# Fitting a nanobody to a helical face of ferredoxin

How does a binder cover an oily surface without stranding the charges around it? The target, a ferredoxin from Eubacteriales (possibly just one domain of it), poses this problem. Its site is built from helices and a short loop, with phenylalanine, leucine, valine and methionine lying among arginine, glutamate and aspartate. Covering nonpolar groups releases water favorably, but polar groups that lose their water need new partners.

Target sequence: MKMNRNEMEALYAFGCPNLKATVERLRMVAALAPDPVAKKLFYMFSVKLSAEGVERWYRCFYCKLRVLKNYKC

Starting nanobody: QVQLVESGGGSVQAGGSLRLSCAASGSIERFDSMGWYRQAPGKQRELVAAIFLVRLKSYADFVKGRFTISRDNAKNTVYLQMNSLKPEDTAVYYCKAERFKFDRKPTVYAYWGQGTQVTVSS

The two are predicted to dock like this:
Amino acid sequence: MKMNRNEMEALYAFGCPNLKATVERLRMVAALAPDPVAKKLFYMFSVKLSAEGVERWYRCFYCKLRVLKNYKC
Amino acid sequence: QVQLVESGGGSVQAGGSLRLSCAASGSIERFDSMGWYRQAPGKQRELVAAIFLVRLKSYADFVKGRFTISRDNAKNTVYLQMNSLKPEDTAVYYCKAERFKFDRKPTVYAYWGQGTQVTVSS
């Protein structure tokens, strides 16, 4: 799965180590975003992350992305 | 307490340019979204432009490339460069900022400026 720059920034800003929680956050941001462009981006990204198999690699990928201290979900 | 302070409004002739600024004051470190709305007399407030996160920009259809939104995250400031102004752009322009929090439950906090008048004469 490939992510574009806007999706990576969204994941960095709103994501957490838990995939289900991240999907829920992105859908909330999509619901509340001020404009149709942002709404579509965040909603469609939540759909991409809901695909089968994402749960197998998501946590490791997220932790690399953040160089993390644990986020609370 | 967060306060948004707009500046740069005023009167110009059609075809002219203005640059609006909106600086956030208070203890908030950053906002997830900043943008500009406008309200003309007798009309509803409408989105002009927004910048989400670092670089996700969005413009209303009526802007047609005439306006450019930008932000300086270090200063918690958003700008709107308005070029090729038309009389129909006459309105009060409001700055809006939003912050999303996911601590206990998802919450969005929205903050509005007091508005700055833009008047474009023929």

Numbering runs sequentially along each chain and follows no antibody scheme. All structures and outcomes here are computed predictions, untested by experiment. Each trial alters the incumbent, the best design so far, which is replaced only when a variant beats it.

## Trial 1: Asp32Phe

The binder's Asp32, in CDR1, rests against the target's Phe14. Does Asp32Phe undermine what the incumbent already does well?

Prediction: Yes, it undermines it.

The model finds no convincing pose. Pairing two aromatic rings sounds attractive, but there may be too little room for the second.

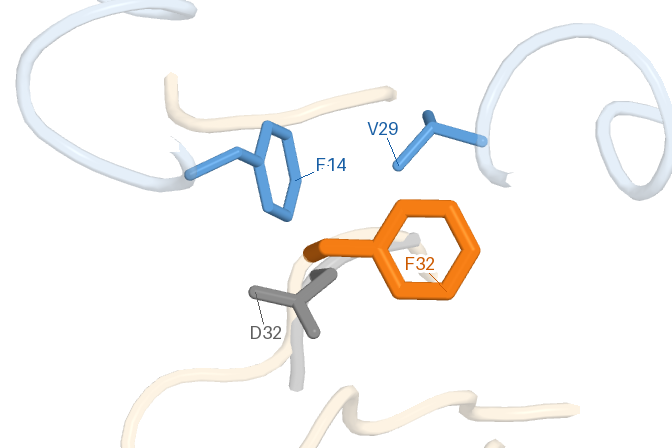
Asp32Phe beside target Phe14 and Val29, with the old side chain gray, the new one orange and target residues blue. The close-ups each come from a single predicted structure, whose polar contacts are dashed; only those that persist from model to model count as bonds in the text.

## Trial 2: Val54Pro

The binder's Val54, in CDR2, only grazes target Glu9. How does Val54Pro fare against the incumbent?

Prediction: It fares worse.

No reliable complex emerges. So light a contact hardly explains the loss; more likely, proline's restricted backbone distorts a loop whose other residues meet the target.

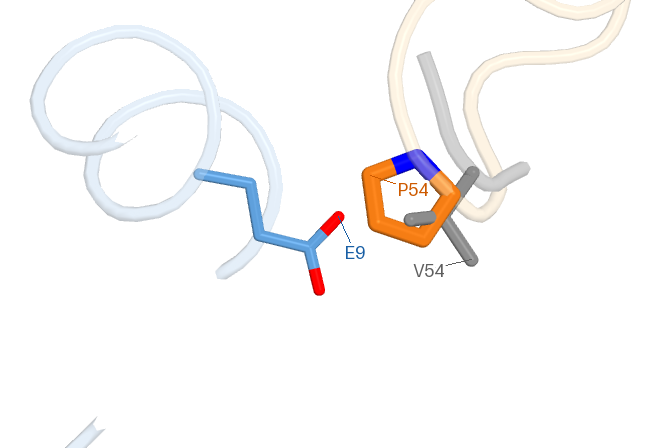
Val54Pro near target Glu9.

## Trial 3: Glu98Arg

In CDR3, the binder's Glu98 brushes target Leu32 and Pro34. Does Glu98Arg enhance predicted binding?

Prediction: Yes, it enhances binding, and the substitution is carried forward.

Arg98 forms a hydrogen bond to the backbone of target Leu32. Arginine is a long donor that can satisfy a backbone carbonyl, which a charged glutamate cannot do, and this probably explains the gain.

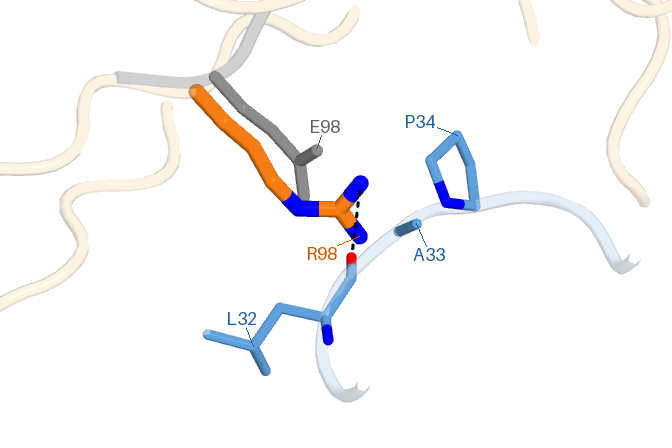
Glu98Arg beside target Leu32, Ala33 and Pro34.

## Trial 4: Leu53Phe

The binder's Leu53, in CDR2, lies against target Glu9, Ala10, Ala13 and Phe14. Is it correct to say that Leu53Phe outperforms the incumbent?

Prediction: No, performance is on par, so the incumbent stays.

The ring keeps those contacts and reaches target Phe42, while binder Val54 loses its packing on Glu9. The gain and loss may cancel.

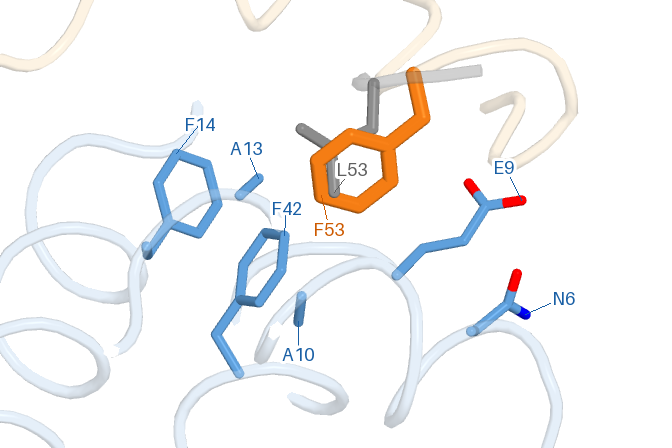
Leu53Phe among target Asn6, Glu9, Ala10, Ala13, Phe14 and Phe42.

## Trial 5: Phe102Tyr

The binder's Phe102, in CDR3, packs against target Phe14 and Arg25, and its backbone hydrogen-bonds to that arginine. Does Phe102Tyr undermine the incumbent's fit?

Prediction: Yes, severely.

The variant cannot be placed with confidence. Tyrosine adds only a hydroxyl, which suggests a snug site with no room or no partner for a polar tip.

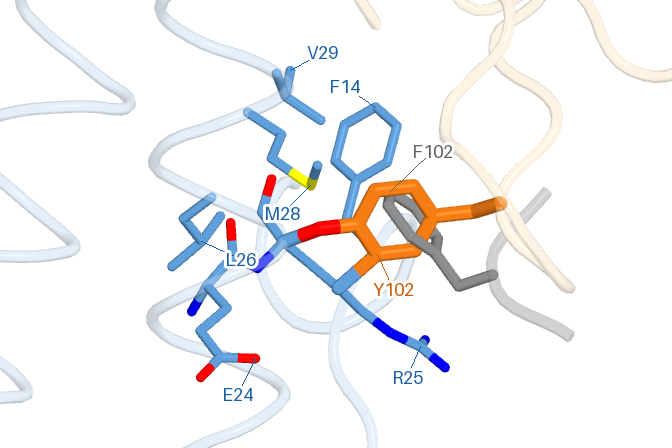
Phe102Tyr near target Phe14, Arg25, Met28 and Val29.

## Trial 6: Asp32Phe

With Arg98 now present, the binder's Asp32 still touches target Phe14. How does Asp32Phe fare on this background?

Prediction: It fares far worse.

Again there is no dependable pose. Arg98 does not rescue the substitution, consistent with a local problem such as crowding or the loss of an aspartate that shapes the loop.

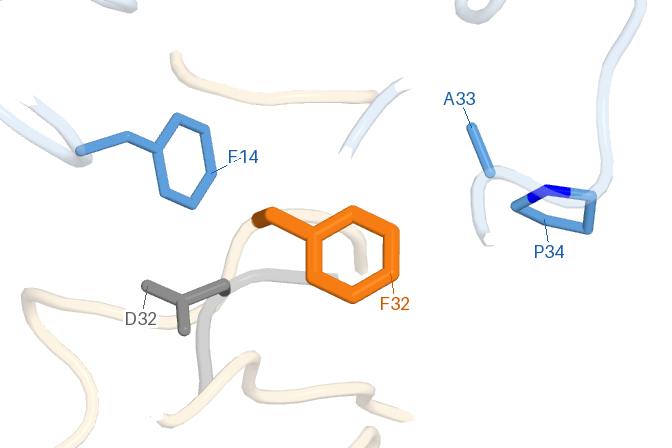
Asp32Phe with target Phe14, Ala33 and Pro34.

## Trial 7: Arg55Pro

The binder's Arg55, in CDR2, forms a salt bridge with target Glu9 but also sits near the like-charged target Arg5. Does Arg55Pro enhance predicted binding?

Prediction: No, it reduces binding sharply.

The model settles on no trustworthy arrangement. Proline removes any repulsion, but it also gives up the salt bridge and constrains the backbone, and either cost could dominate.

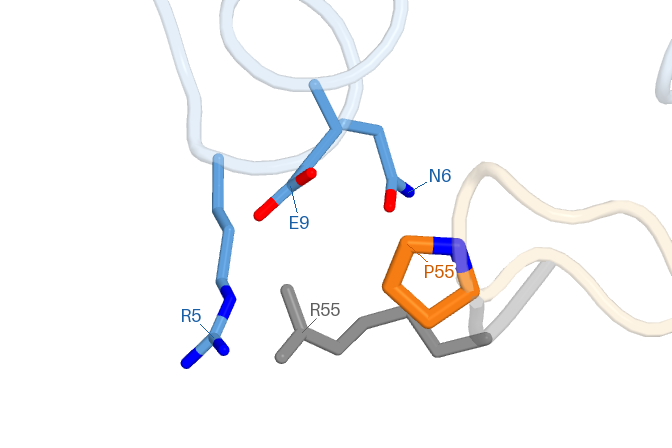
Arg55Pro near target Arg5, Asn6 and Glu9.

## Trial 8: Leu53Phe + Val108Phe

The binder's Leu53 contacts target Glu9, Ala10, Ala13 and Phe14, while its Val108, in CDR3, leans on target Leu32. Is it correct that Leu53Phe + Val108Phe outperforms the incumbent?

Prediction: No, it underperforms by a wide margin.

No credible pose results. Since Leu53Phe alone is neutral on this incumbent, suspicion falls on the bulk added at binder position 108.

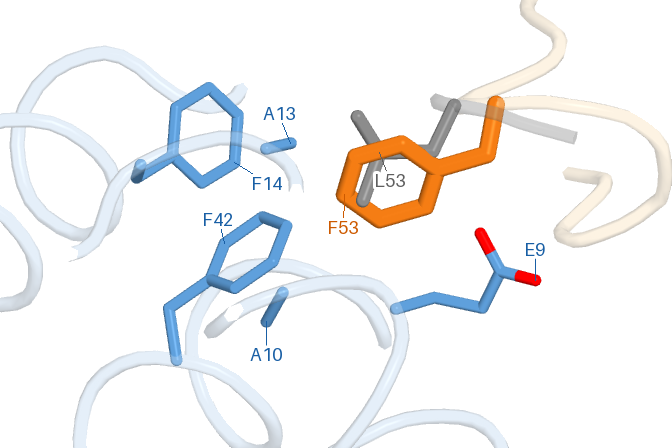
Leu53Phe beside target Glu9, Ala10, Ala13, Phe14 and Phe42.

## Trial 9: Leu53Phe + Pro106Leu

The binder's Leu53 has the same neighbors as before, and its Pro106, in CDR3, touches target Met28. Does Leu53Phe + Pro106Leu undermine the incumbent's strengths?

Prediction: No, it builds on them, and both substitutions are carried forward.

Phe53 adds target Phe42, and Leu106 stays on Met28. Elsewhere, binder Leu56 gains target Asn6 and binder Phe102 gains Met28, while binder Val54 and Val108 ease away from Glu9 and Leu32 respectively.

Replacing proline may let CDR3 settle more closely around the methionine. Because Leu53Phe alone gives no gain, Leu106 appears to matter, though it may need Phe53 alongside it.

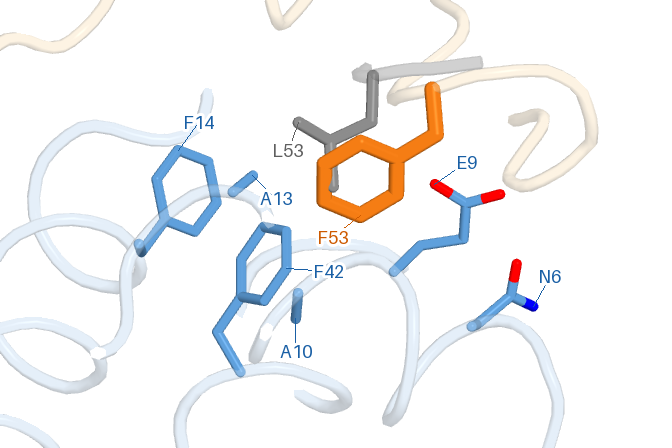
Leu53Phe with target Asn6, Glu9, Ala10, Ala13, Phe14 and Phe42.

## Trial 10: Val108Phe

The binder's Val108 now makes only glancing contact with target Leu32. How does Val108Phe compare with the incumbent?

Prediction: It fares far worse.

The complex becomes uncertain, this time from a single substitution, which supports the suspicion raised in trial 8. A light contact need not mean a cavity large enough for a ring.

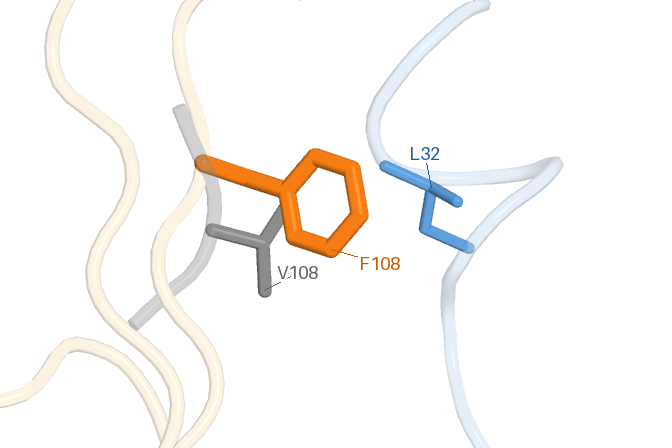
Val108Phe next to target Leu32.

## Trial 11: Ala50Ile

The binder's Ala50, in CDR2, scarcely reaches Pro34 and Asp35 in the target's loop. Does Ala50Ile enhance predicted binding?

Prediction: Yes, it enhances binding greatly, and the variant becomes the incumbent.

Ile50 packs against both residues, and the binder's framework Leu47 gains contact with Pro34. The branched side chain seems to fill a gap left by alanine, giving the target's proline ring a nonpolar surface to rest on.

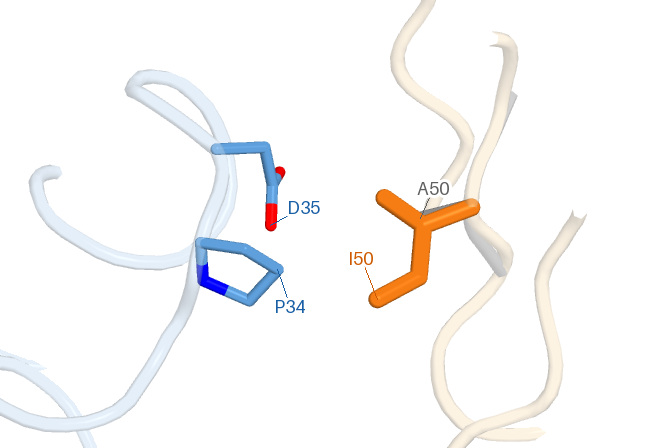
Ala50Ile against target Pro34 and Asp35.

## Trial 12: Phe102Leu

The binder's Phe102 now nestles among target Phe14, Arg25, Met28 and Val29. Is it correct that Phe102Leu outperforms the incumbent?

Prediction: No, it falls far short.

No well-defined pose survives. Leucine is nonpolar but smaller and not flat. Taken with the tyrosine result, this suggests that the site needs both the shape and the nonpolar character of phenylalanine.

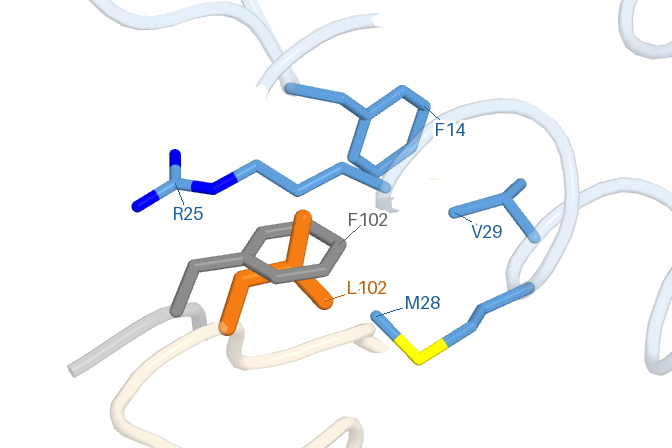
Phe102Leu among target Phe14, Arg25, Met28 and Val29.

## Trial 13: Phe52Tyr + Arg98His

The binder's Phe52, in CDR2, contacts target Ala33, Pro34, Ala38 and Phe42, and its Arg98 bonds to the backbone of target Leu32. Does Phe52Tyr + Arg98His undermine the incumbent?

Prediction: Yes, it does.

Tyr52 packs on and hydrogen-bonds to target Asp35 but leaves Ala33 and Pro34. The shorter His98 makes no lasting contact, and binder Leu56 loses target Ala38. The new bond apparently fails to repay these losses, though the two substitutions cannot be judged separately.

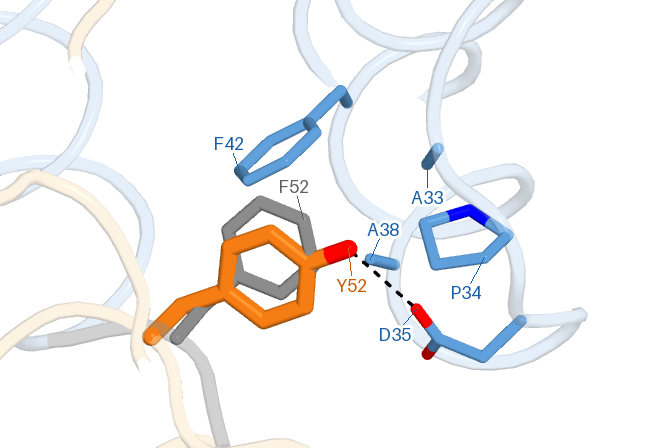
Phe52Tyr near target Ala33, Pro34, Asp35, Ala38 and Phe42.

## Trial 14: Phe53Tyr + Leu56Trp

The binder's Phe53 spans target Glu9, Ala10, Ala13, Phe14 and Phe42. Its CDR2 neighbor Leu56 meets target Asn6, Ala38, Leu41 and Phe42. How does Phe53Tyr + Leu56Trp fare?

Prediction: It fares far worse.

The pose shifts. Tyr53 retains only Ala13, while Trp56 lies on Glu9, Ala10, Leu41 and Phe42. Binder Arg30 bonds to the backbone of Ala13, and binder Phe52 trades Ala38 for target Val29 and Leu32. Binder Leu47 and Ile50 lose target Pro34 and Asp35 respectively.

Together, the larger side chains probably push the binder out of its seat, and the new contacts do not compensate.

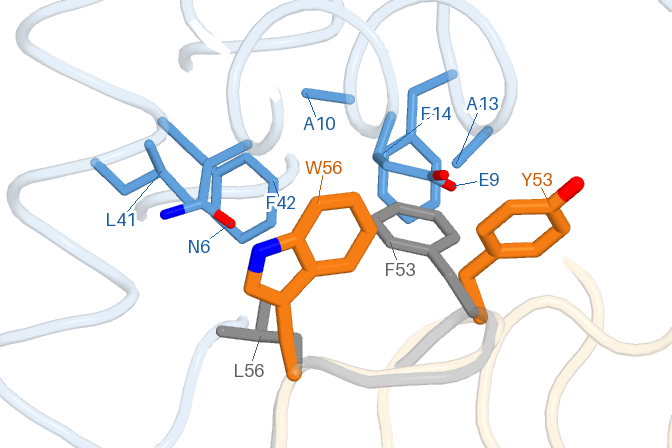
Phe53Tyr + Leu56Trp, with the old binder laid onto the new pose, near target Asn6, Glu9, Ala10, Ala13, Phe14, Leu41 and Phe42.

## Trial 15: Arg55Lys + Leu106Pro

The binder's Arg55 packs against target Arg5 despite their like charges, and its Leu106 touches target Met28. Does Arg55Lys + Leu106Pro enhance predicted binding?

Prediction: No, it reduces binding substantially.

Lys55 remains near Arg5 without packing on it, perhaps because it lacks arginine's flat, stackable end. Pro106 still touches Met28, but binder Phe102 no longer does, echoing trial 9 in reverse. Binder Leu56 and Ser58 also lose target Ala38 and Val37 respectively. Either substitution, or both, could be responsible.

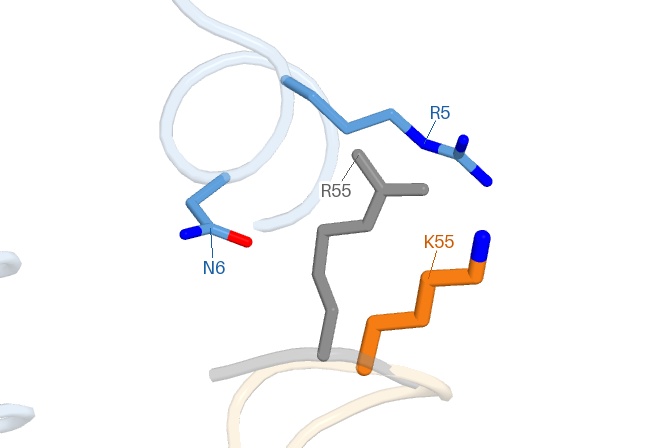
Arg55Lys beside target Arg5 and Asn6.

## Trial 16: Asp32Phe + Phe100Val

The binder's Asp32 touches target Phe14, and its Phe100, in CDR3, covers target Phe14, Val29 and Leu32. Is it correct that Asp32Phe + Phe100Val outperforms the incumbent?

Prediction: No, it underperforms heavily.

The model offers no secure placement. Shrinking one side chain on Phe14 does not rescue enlarging another. Since Asp32Phe also loses alone, the effect of Phe100Val remains unknown.

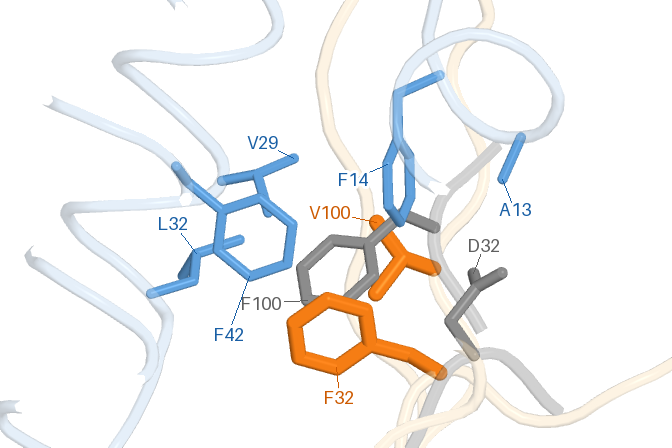
Asp32Phe + Phe100Val near target Ala13, Phe14, Val29, Leu32 and Phe42.

## Trial 17: Leu56Ile

The binder's Leu56 sits against target Asn6, Ala38, Leu41 and Phe42. Does Leu56Ile undermine that fit?

Prediction: Yes, it undermines it.

Ile56 keeps Asn6 and Leu41 but loses Ala38 and Phe42. Isoleucine has the same volume but branches nearer the backbone, so shape is the likely explanation.

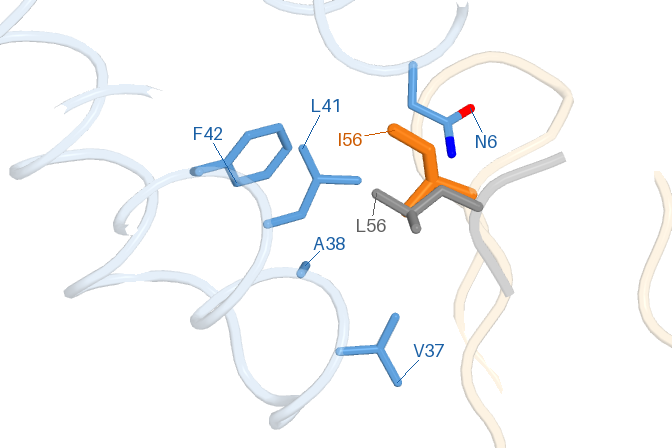
Leu56Ile beside target Asn6, Val37, Ala38, Leu41 and Phe42.

## What this target wants

The best design comes from trial 11 and carries Ala50Ile + Leu53Phe + Glu98Arg + Pro106Leu. It is predicted to bind far better than the starting nanobody, with a confidently modelled interface.

Final sequence: QVQLVESGGGSVQAGGSLRLSCAASGSIERFDSMGWYRQAPGKQRELVAIIFFVRLKSYADFVKGRFTISRDNAKNTVYLQMNSLKPEDTAVYYCKARRFKFDRKLTVYAYWGQGTQVTVSS

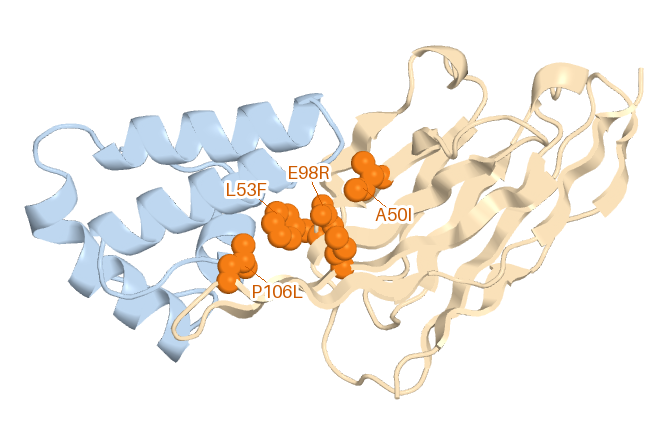
The final complex, with the target pale blue, the binder pale orange and side chains that differ from the start shown as orange spheres.

The predictions favor a closely fitted nonpolar core. Binder Phe53, Phe100 and Phe102 gather around target Phe14, while binder Phe52, Phe53 and Leu56 meet target Phe42. Position 102 prefers phenylalanine to tyrosine or leucine, and position 56 prefers leucine to isoleucine. Position 53 accepts leucine or phenylalanine. Binder Ile50 supplies branched bulk against target Pro34, and Leu106, adopted together with Phe53, rests on target Met28.

Among polar contacts, the predictions favor a long donor at binder position 98, reaching the backbone of target Leu32. Binder Arg55 stays beside target Arg5, and binder Arg30 pairs with target Glu9 in the final model, although position 30 is never varied.

They disfavor phenylalanine at binder positions 32 and 108, and proline at 54 and 55. Tyrosine at 52 or 53 and tryptophan at 56 also warrant caution, though each appears only in a paired substitution. Added bulk seems to help where it fills a gap without displacing the surrounding contacts.